Shaping a nanobody to a mixed polar and nonpolar site

A protein surface that sets hydrophobic side chains among charges and amides poses a chemical problem. A binder must cover the nonpolar groups closely, yet compensate every polar group that it strips of water. The target here, a TIGR03067 domain-containing protein from a Planctomycetota bacterium, offered such a surface on several strands and their neighboring loops. The binder was a nanobody of 112 residues. All structures and outcomes were computed rather than measured, so the predicted effects on binding may be mistaken.

Target sequence: MLLLASLLALAAEPISEAGIKELKALEGDWHLERLDAEGQMTLISPNDPANRPVVAIKGTKWKIANNDKPVVVTLIDPSVTPKLIDLDLPNGDGKPNSREGIYRIEGDRLFICIHVGGGKERPAGFEKAGSEQTVQAVLIRRKD

Starting nanobody: EVQLVESGGGLVQAGGSLRLSCVASGITVEYEIMAWYRQPPGNERDWVATIIGDVTHYADSVKGRFTVSRDNAKNTLYLQMNSLEPEDTATYYCWDLWDKIWGQGTLVTVSS

Structure prediction before any mutation:
């Protein structure tokens, strides 16, 4: 049984039942409303919301602006505070490009704050989202 | 190692045009979220435009005059600036979101 326990630890399940339920609730089309980066909040097309990039969420595969390579959710955990999300970003060489993050949902808005740049350090909270080594994306659910 | 190198800045008369280039290495511009920012003399950096996939977004002050494009074969991002105004005078920066990388900037001066 020690070998099975060791193999389970090495092959940790990436997404729990709660995480799968969360992804299903998030499914659908979202607009990228705001990017917070470099200490600045940047509203995306505030006077033309229909032209905002669409983030199409289908399970773990999140297609940004119809890019042929999706962002892949490798962890989503709504059972802790702050809620956790890890993303594997597309690149040209096919190598893993992992970013650790946190998320929150307020009404029709989804806030995702990830670590960017060098190193790997999950953001501790939203107070400094978009500054230091973080970027925050704010998505708003697309309405028909 | 990710590097972004801007070029194409210079002195231009109002009403003129200029094309800036941002040559990238260490990333593939096709898959990045990239932007142009500018810093007017004595002021903070302001967002100019973002390209995400094939979708482009512009600040209201440049909409209709500036166009972002890219050449995936040259791994290069462009900013075509038309109908330039003195208020467009700034150092222009290329920026990559995923790696939090800035270029060194290229100065654009628009004379009246």
């Amino acid at each position: 049984m020690l070998l099975l326990a060791s193999l389970l630890a090495l092959a940790a399940e990436p997404i729990s039942e709660a995480g799968i339920k969360e992804l299903k609730a998030l499914e659908g089309d979202w607009h990228l409303e705001r990017l917070d980066a470099e200490g600045q909040m940047t509203l995306i097309s505030p006077n033309d919301p229909a032209n905002r990039p669409v983030v199409a969420i289908k399970g773990t595969k999140w297609k940004i602006a119809n890019n042929d390579k999706p962002v892949v959710v490798t962890l989503i955990d709504p059972s802790v505070t702050p809620k956790l999300i890890d993303l594997d970003l597309p690149n040209g060489d096919g190598k893993p490009n992992s970013r650790e993050g946190i998320y929150r949902i307020e009404g029709d808005r989804l806030f995702i704050c990830i670590h960017v740049g060098g190193g790997k350090e999950r953001p501790a909270g939203f107070e400094k989202a978009g500054s230091e080594q973080t970027v925050q994306a704010v998505l708003i659910r697309r309405k028909d | 190692e990710v590097q972004l190198v801007e070029s194409g800045g210079g002195l231009v008369q109002a009403g003129g045009s200029l094309r800036l280039s941002c040559v990238a290495s260490g990333i593939t511009v096709e898959y990045e979220i990239m932007a142009w920012y500018r810093q007017p003399p004595g002021n903070e950096r302001d967002w100019v435009a973002t390209i995400i996939g094939d979708v482009t977004h512009y600040a209201d002050s440049v909409k209709g005059r500036f166009t972002v494009s890219r050449d995936n074969a040259k791994n290069t991002l462009y900013l075509q600036m038309n109908s330039l105004e003195p208020e467009d005078t700034a150092t222009y920066y290329c920026w990559d979101l995923w790696d939090k990388i800035w270029g060194q900037g290229t100065l654009v001066t628009v004379s009246s």

Residues are numbered sequentially along each chain, without an antibody numbering scheme. In the starting model, the nanobody's CDR1 loop laid Y31 against target K69, P90 and their neighbors. In CDR2, I52 and H57 met target P53. CDR3 brought W95, L97 and W98 to a group of nonpolar residues, while its D99 and K100 formed salt bridges with target R99 and E38, respectively. The framework touched target Q40, T42 and E38. Each mutant was made from the running best, initially this design, and compared with it.

The replacement I52L, in CDR2, was predicted to be severely damaging. Isoleucine had rested against the ring of target P53, but the leucine mutant gave no reliable model of the complex. The two side chains are isomers that branch at different carbons, so shape may have mattered more than hydrophobicity, although there were no new contacts by which to test the idea.

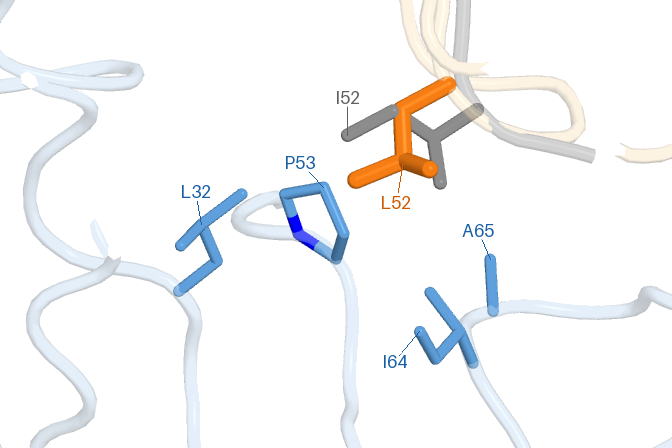
I52L is shown near target L32, P53, I64 and A65, with the old side chain in gray, the new one in orange and target residues in blue. Each close-up shows one of several predicted models, with close polar atoms joined by dashes; a bond that most other predictions lack is treated as absent in the text.

With I52M, predicted binding was reduced. Methionine kept the contact with target P53 and also reached target L32. The longer reach did not explain the loss, but a flexible, unbranched chain may have supported the loop less well than isoleucine did.

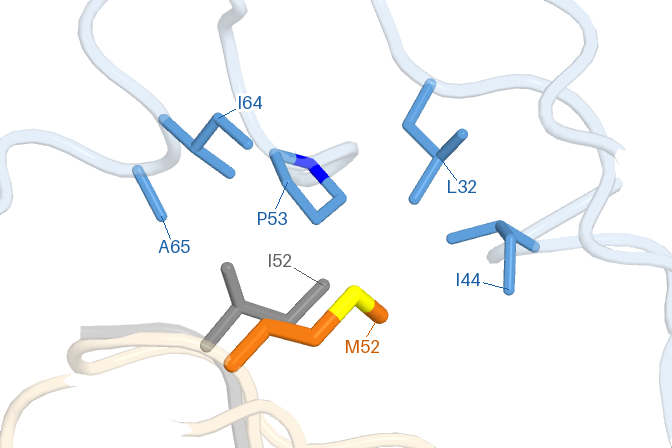
I52M is shown with target L32, I44, P53, I64 and A65.

In CDR3, L97E was expected to hurt greatly. Leucine had lain against L35 and V135 on the target's strands, and with glutamate no dependable binding arrangement emerged. A likely reason was the cost of removing water from a carboxylate beside nonpolar groups, with the target's acidic E38 also nearby.

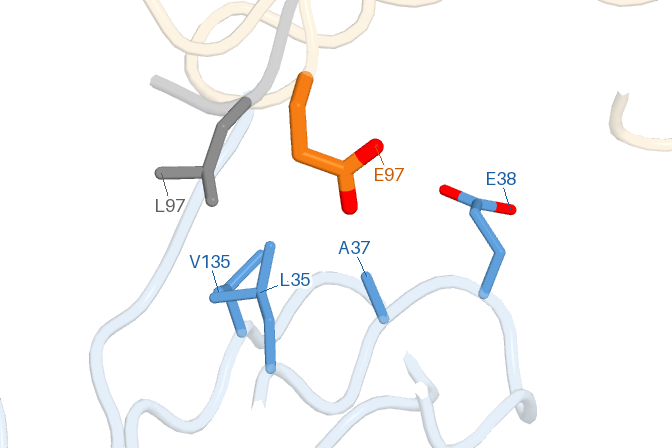
L97E is shown with target L35, A37, E38 and V135.

The CDR1 replacement E30Y left predicted binding essentially unchanged. Glutamate had only grazed target N67, whereas tyrosine rested against it and formed a hydrogen bond to the backbone of target N66. Such contacts at the rim of a site may gain little over those that water already supplies.

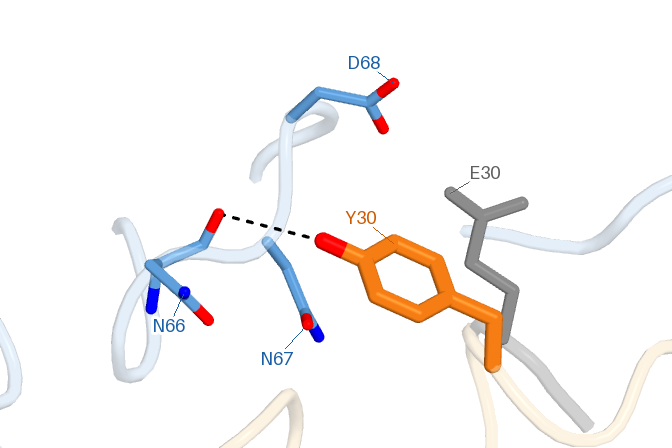
E30Y is shown with target N66, N67 and D68.

E30S was predicted to be tolerated, with no clear gain. The glancing contact with target N67 became a hydrogen bond made through the nanobody's backbone. Since an acid, an aromatic ring and a small alcohol fared alike, this side chain appeared to contribute little, and E30 was retained.

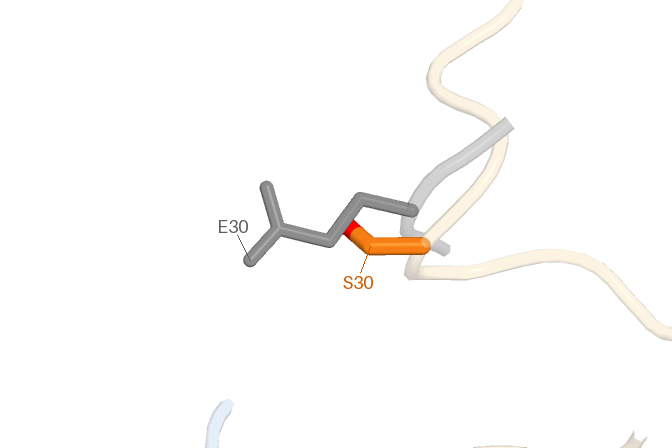
E30S is shown alone, with no target residue close enough to be drawn.

Predicted binding was improved by H57N in CDR2. Histidine had touched target I44 and P53 and formed a hydrogen bond with target S45. Asparagine gave up the proline contact, kept the others and added a hydrogen bond to the backbone of target N51. The backbone of the nanobody's adjacent T56 also bonded to N51. The smaller amide probably let this stretch of the loop settle against the target's polar groups. This mutant became the running best.

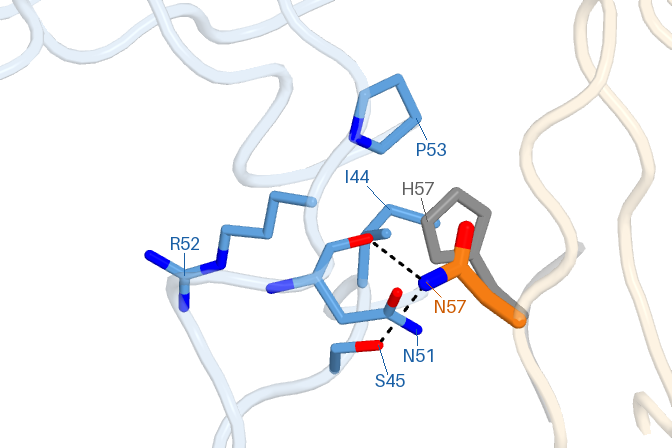
H57N is shown with target I44, S45, N51, R52 and P53.

K100N, in CDR3, was predicted to be advantageous. Lysine had formed a salt bridge with target E38, bonded to the backbone of target E132 and lain along target V116 and Q133. Asparagine stayed against V116 and made hydrogen bonds to E38 and Q133. Elsewhere, nanobody I52 gained a contact with target A65, and nanobody T28 lost one with target G92. A short, neutral amide may have linked its polar partners at less cost in desolvation and flexibility than lysine. The running best now carried H57N/K100N.

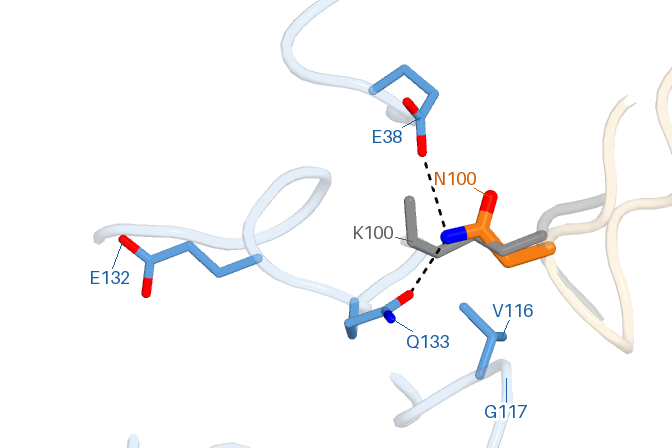
K100N is shown with target E38, V116, G117, E132 and Q133.

Next door, D99G made no appreciable difference to predicted binding. The nanobody's aspartate had paired with the target's R99, while glycine only brushed that arginine and target G117. The salt bridge therefore seemed to be worth little overall, perhaps because its attraction merely repaid the cost of dehydrating the charges. Glycine was not adopted.

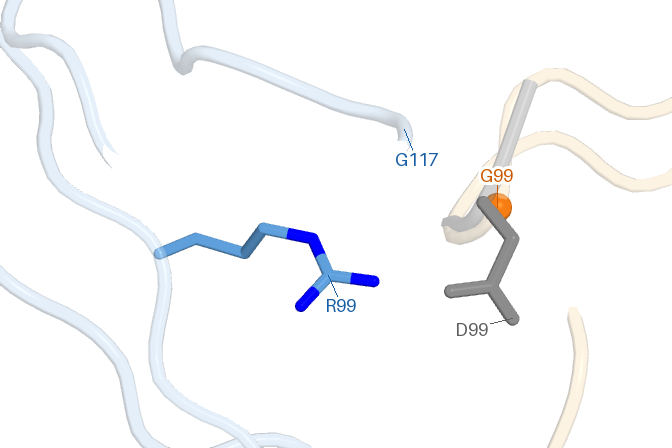
D99G is shown with target R99 and G117.

D99N was expected to help. The salt bridge to target R99 became a hydrogen bond, and nanobody W95 gained a contact with target V135. Contacts were lost between nanobody Y31 and target N91, and between nanobody I52 and target A65. Taken with the glycine result, this suggested that a neutral amide kept a useful polar link without the desolvation cost of a carboxylate. H57N/K100N/D99N became the running best.

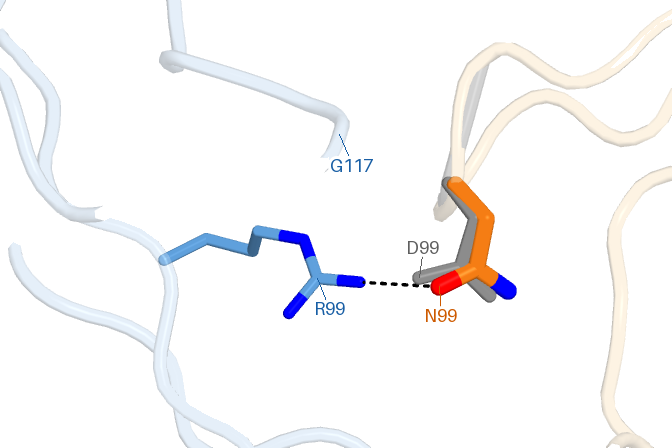
D99N is shown with target R99 and G117.

Back in CDR2, I52P sharply reduced predicted binding. Proline still touched target P53, but nanobody V55 lost its own contact there, T56 lost its backbone bond to target N51, and W95 left target V135. New contacts from nanobody Y31, I33 and Y37 did not compensate. Proline restricts the backbone and lacks an amide hydrogen, so it may have distorted the loop.

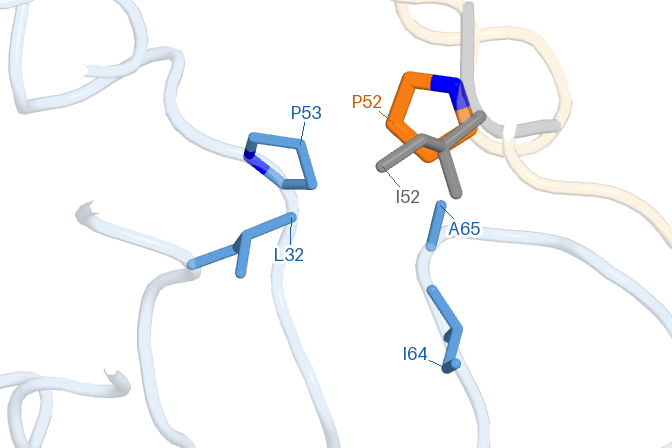
I52P is shown with target L32, P53, I64 and A65.

I52W was predicted to be highly damaging. The indole extended beyond target P53 to target L32, V55 and I64, and CDR1 gained contacts too. However, the hydrogen bonds from nanobody T56 to target N51 and from nanobody N100 to target Q133 disappeared. The bulky ring probably shifted the binder, covering more nonpolar surface at the expense of the polar fit.

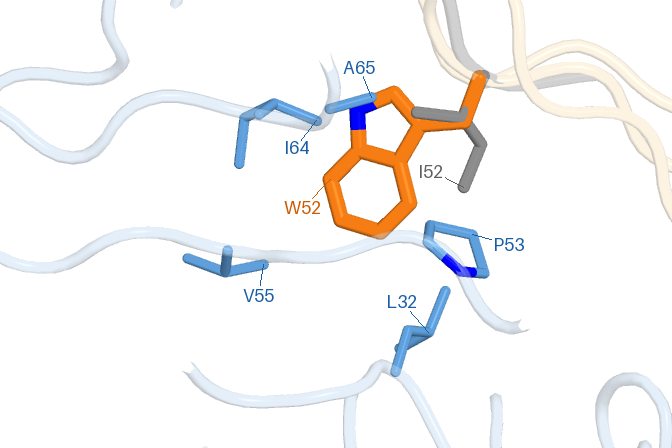
I52W is shown with target L32, P53, V55, I64 and A65.

For L97M, predicted binding was about the same. Methionine covered target L35 and V135 as leucine had, and nanobody Y31 picked up contacts with target N91 and G92. In contrast to glutamate, methionine preserved the nonpolar character of the position, which appeared to matter more here than branching. Leucine stayed in the running best.

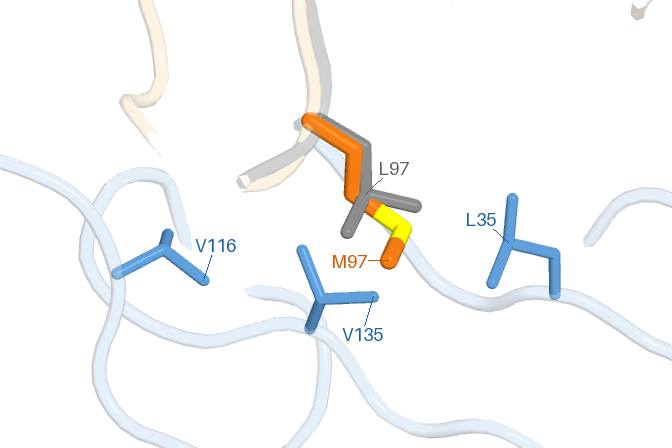
L97M is shown with target L35, V116 and V135.

The CDR2 replacement V55N was expected to hurt. The nanobody's valine had touched target P53 and A65. Asparagine kept P53 but lost A65, and bonded to the backbone of target N51, while nanobody N57 added a bond to the backbone of target S45. Meanwhile, nanobody D54 lost the hydrogen bonds and close contact that it made with target N66 in the running best. The loop seemed to have been drawn toward one side of the site at the cost of its hold on the other.

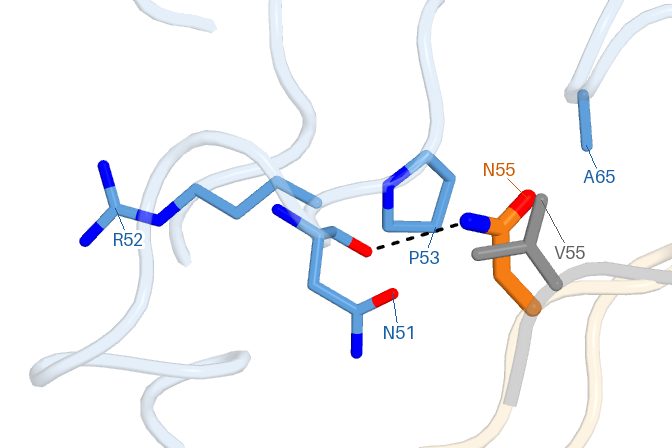
V55N is shown with target N51, R52, P53 and A65.

W98F, in CDR3, was predicted to be tolerated without benefit. Like tryptophan, phenylalanine lay against target L89 and I114 and kept a backbone hydrogen bond to target R99. The smaller aromatic ring apparently covered this patch adequately. Tryptophan was retained.

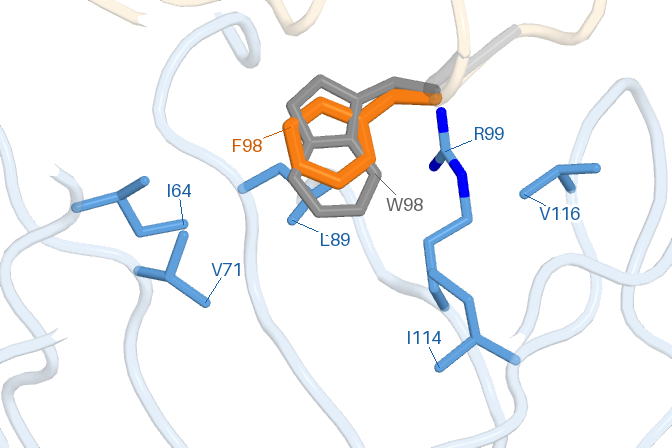
W98F is shown with target I64, V71, L89, R99, I114 and V116.

I52A was predicted to be damaging. Alanine still touched target P53, nanobody I33 and W98 now reached target I64, and nanobody Y31 met target N91. However, nanobody D54 lost its hold on target N66. Smaller, larger and differently shaped residues had now all fared worse at position 52, which suggested that isoleucine's particular shape helped to position CDR2.

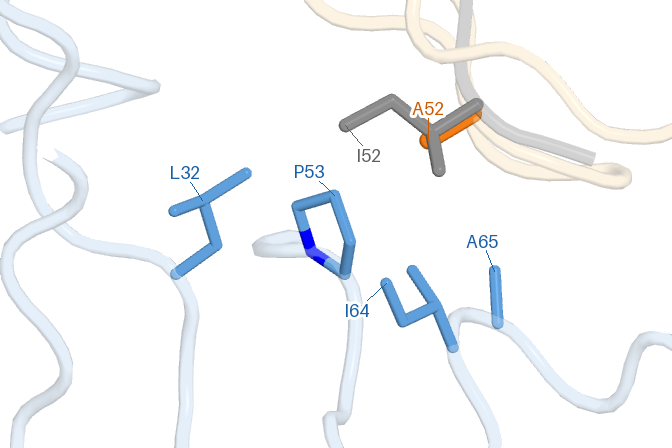
I52A is shown with target L32, P53, I64 and A65.

With L97D, predicted binding was greatly reduced. Leucine's contacts with target L35 and V135 had no counterpart to examine, because the mutant could not be placed on the target with confidence. Both acids had thus been damaging where methionine was tolerated, consistent with a penalty for putting a negative charge on this hydrophobic patch.

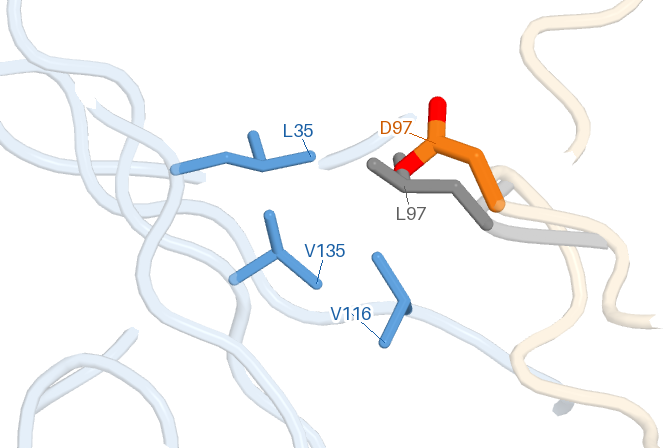
L97D is laid onto the earlier design's pose and shown with target L35, V116 and V135.

G53T, in CDR2, was expected to hurt. Glycine had made only faint contact with target N66 and N67, and threonine merely skimmed target I64, A65 and N67. The neighboring nanobody D54 lost its hydrogen bonds and close contact with target N66. Glycine can adopt backbone angles that are difficult for a branched residue, and it may have allowed the turn that presented D54.

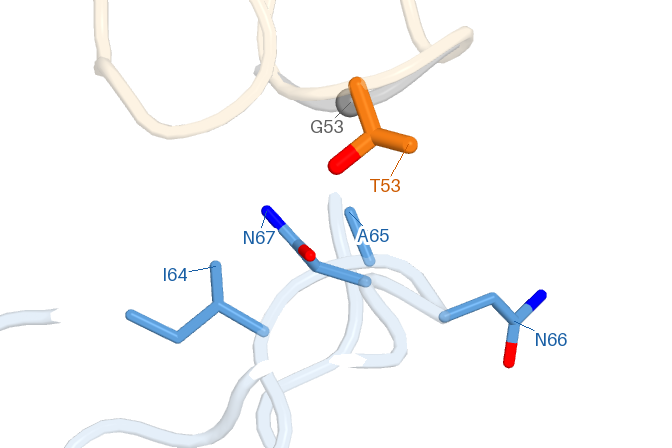
G53T is shown with target I64, A65, N66 and N67.

The best design overall was H57N/D99N/K100N. Its predicted binding was much better than that of the starting nanobody, and its interface was modelled with confidence.

Final nanobody: EVQLVESGGGLVQAGGSLRLSCVASGITVEYEIMAWYRQPPGNERDWVATIIGDVTNYADSVKGRFTVSRDNAKNTLYLQMNSLEPEDTATYYCWDLWNNIWGQGTLVTVSS

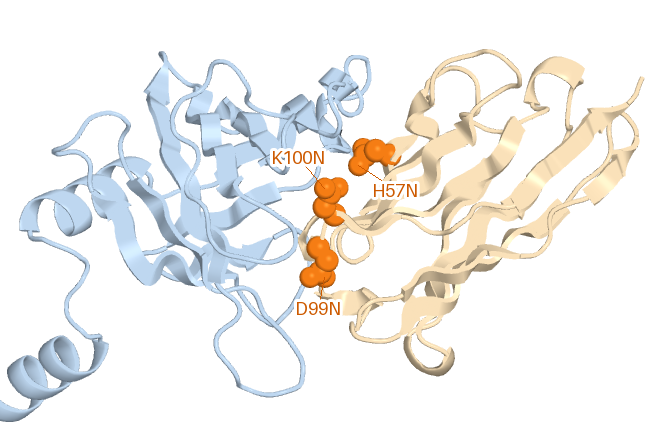
The whole final complex is shown with the target in pale blue, the nanobody in pale orange and the side chains that differ from the start as orange spheres.

The predictions favored a binder with hydrophobic anchors flanked by short, neutral hydrogen-bonding groups. In CDR3, they called for leucine or methionine at position 97, against target L35 and V135, and tryptophan or phenylalanine at 98, against target L89 and I114. Asparagine was preferred to the original charged residues at 99 and 100, facing target R99, E38 and Q133. In CDR2, they favored isoleucine at 52 and valine at 55 against target P53, glycine at 53, and asparagine at 57 to engage target S45 and N51. Nanobody Y31, R45, W47, W95 and W102 also met the target but were not varied, while position 30 accepted quite different side chains. The predictions argued against acids at 97, reshaping the side chain at 52, and replacements that gained local contacts while pulling nanobody D54 from target N66 or T56 from target N51.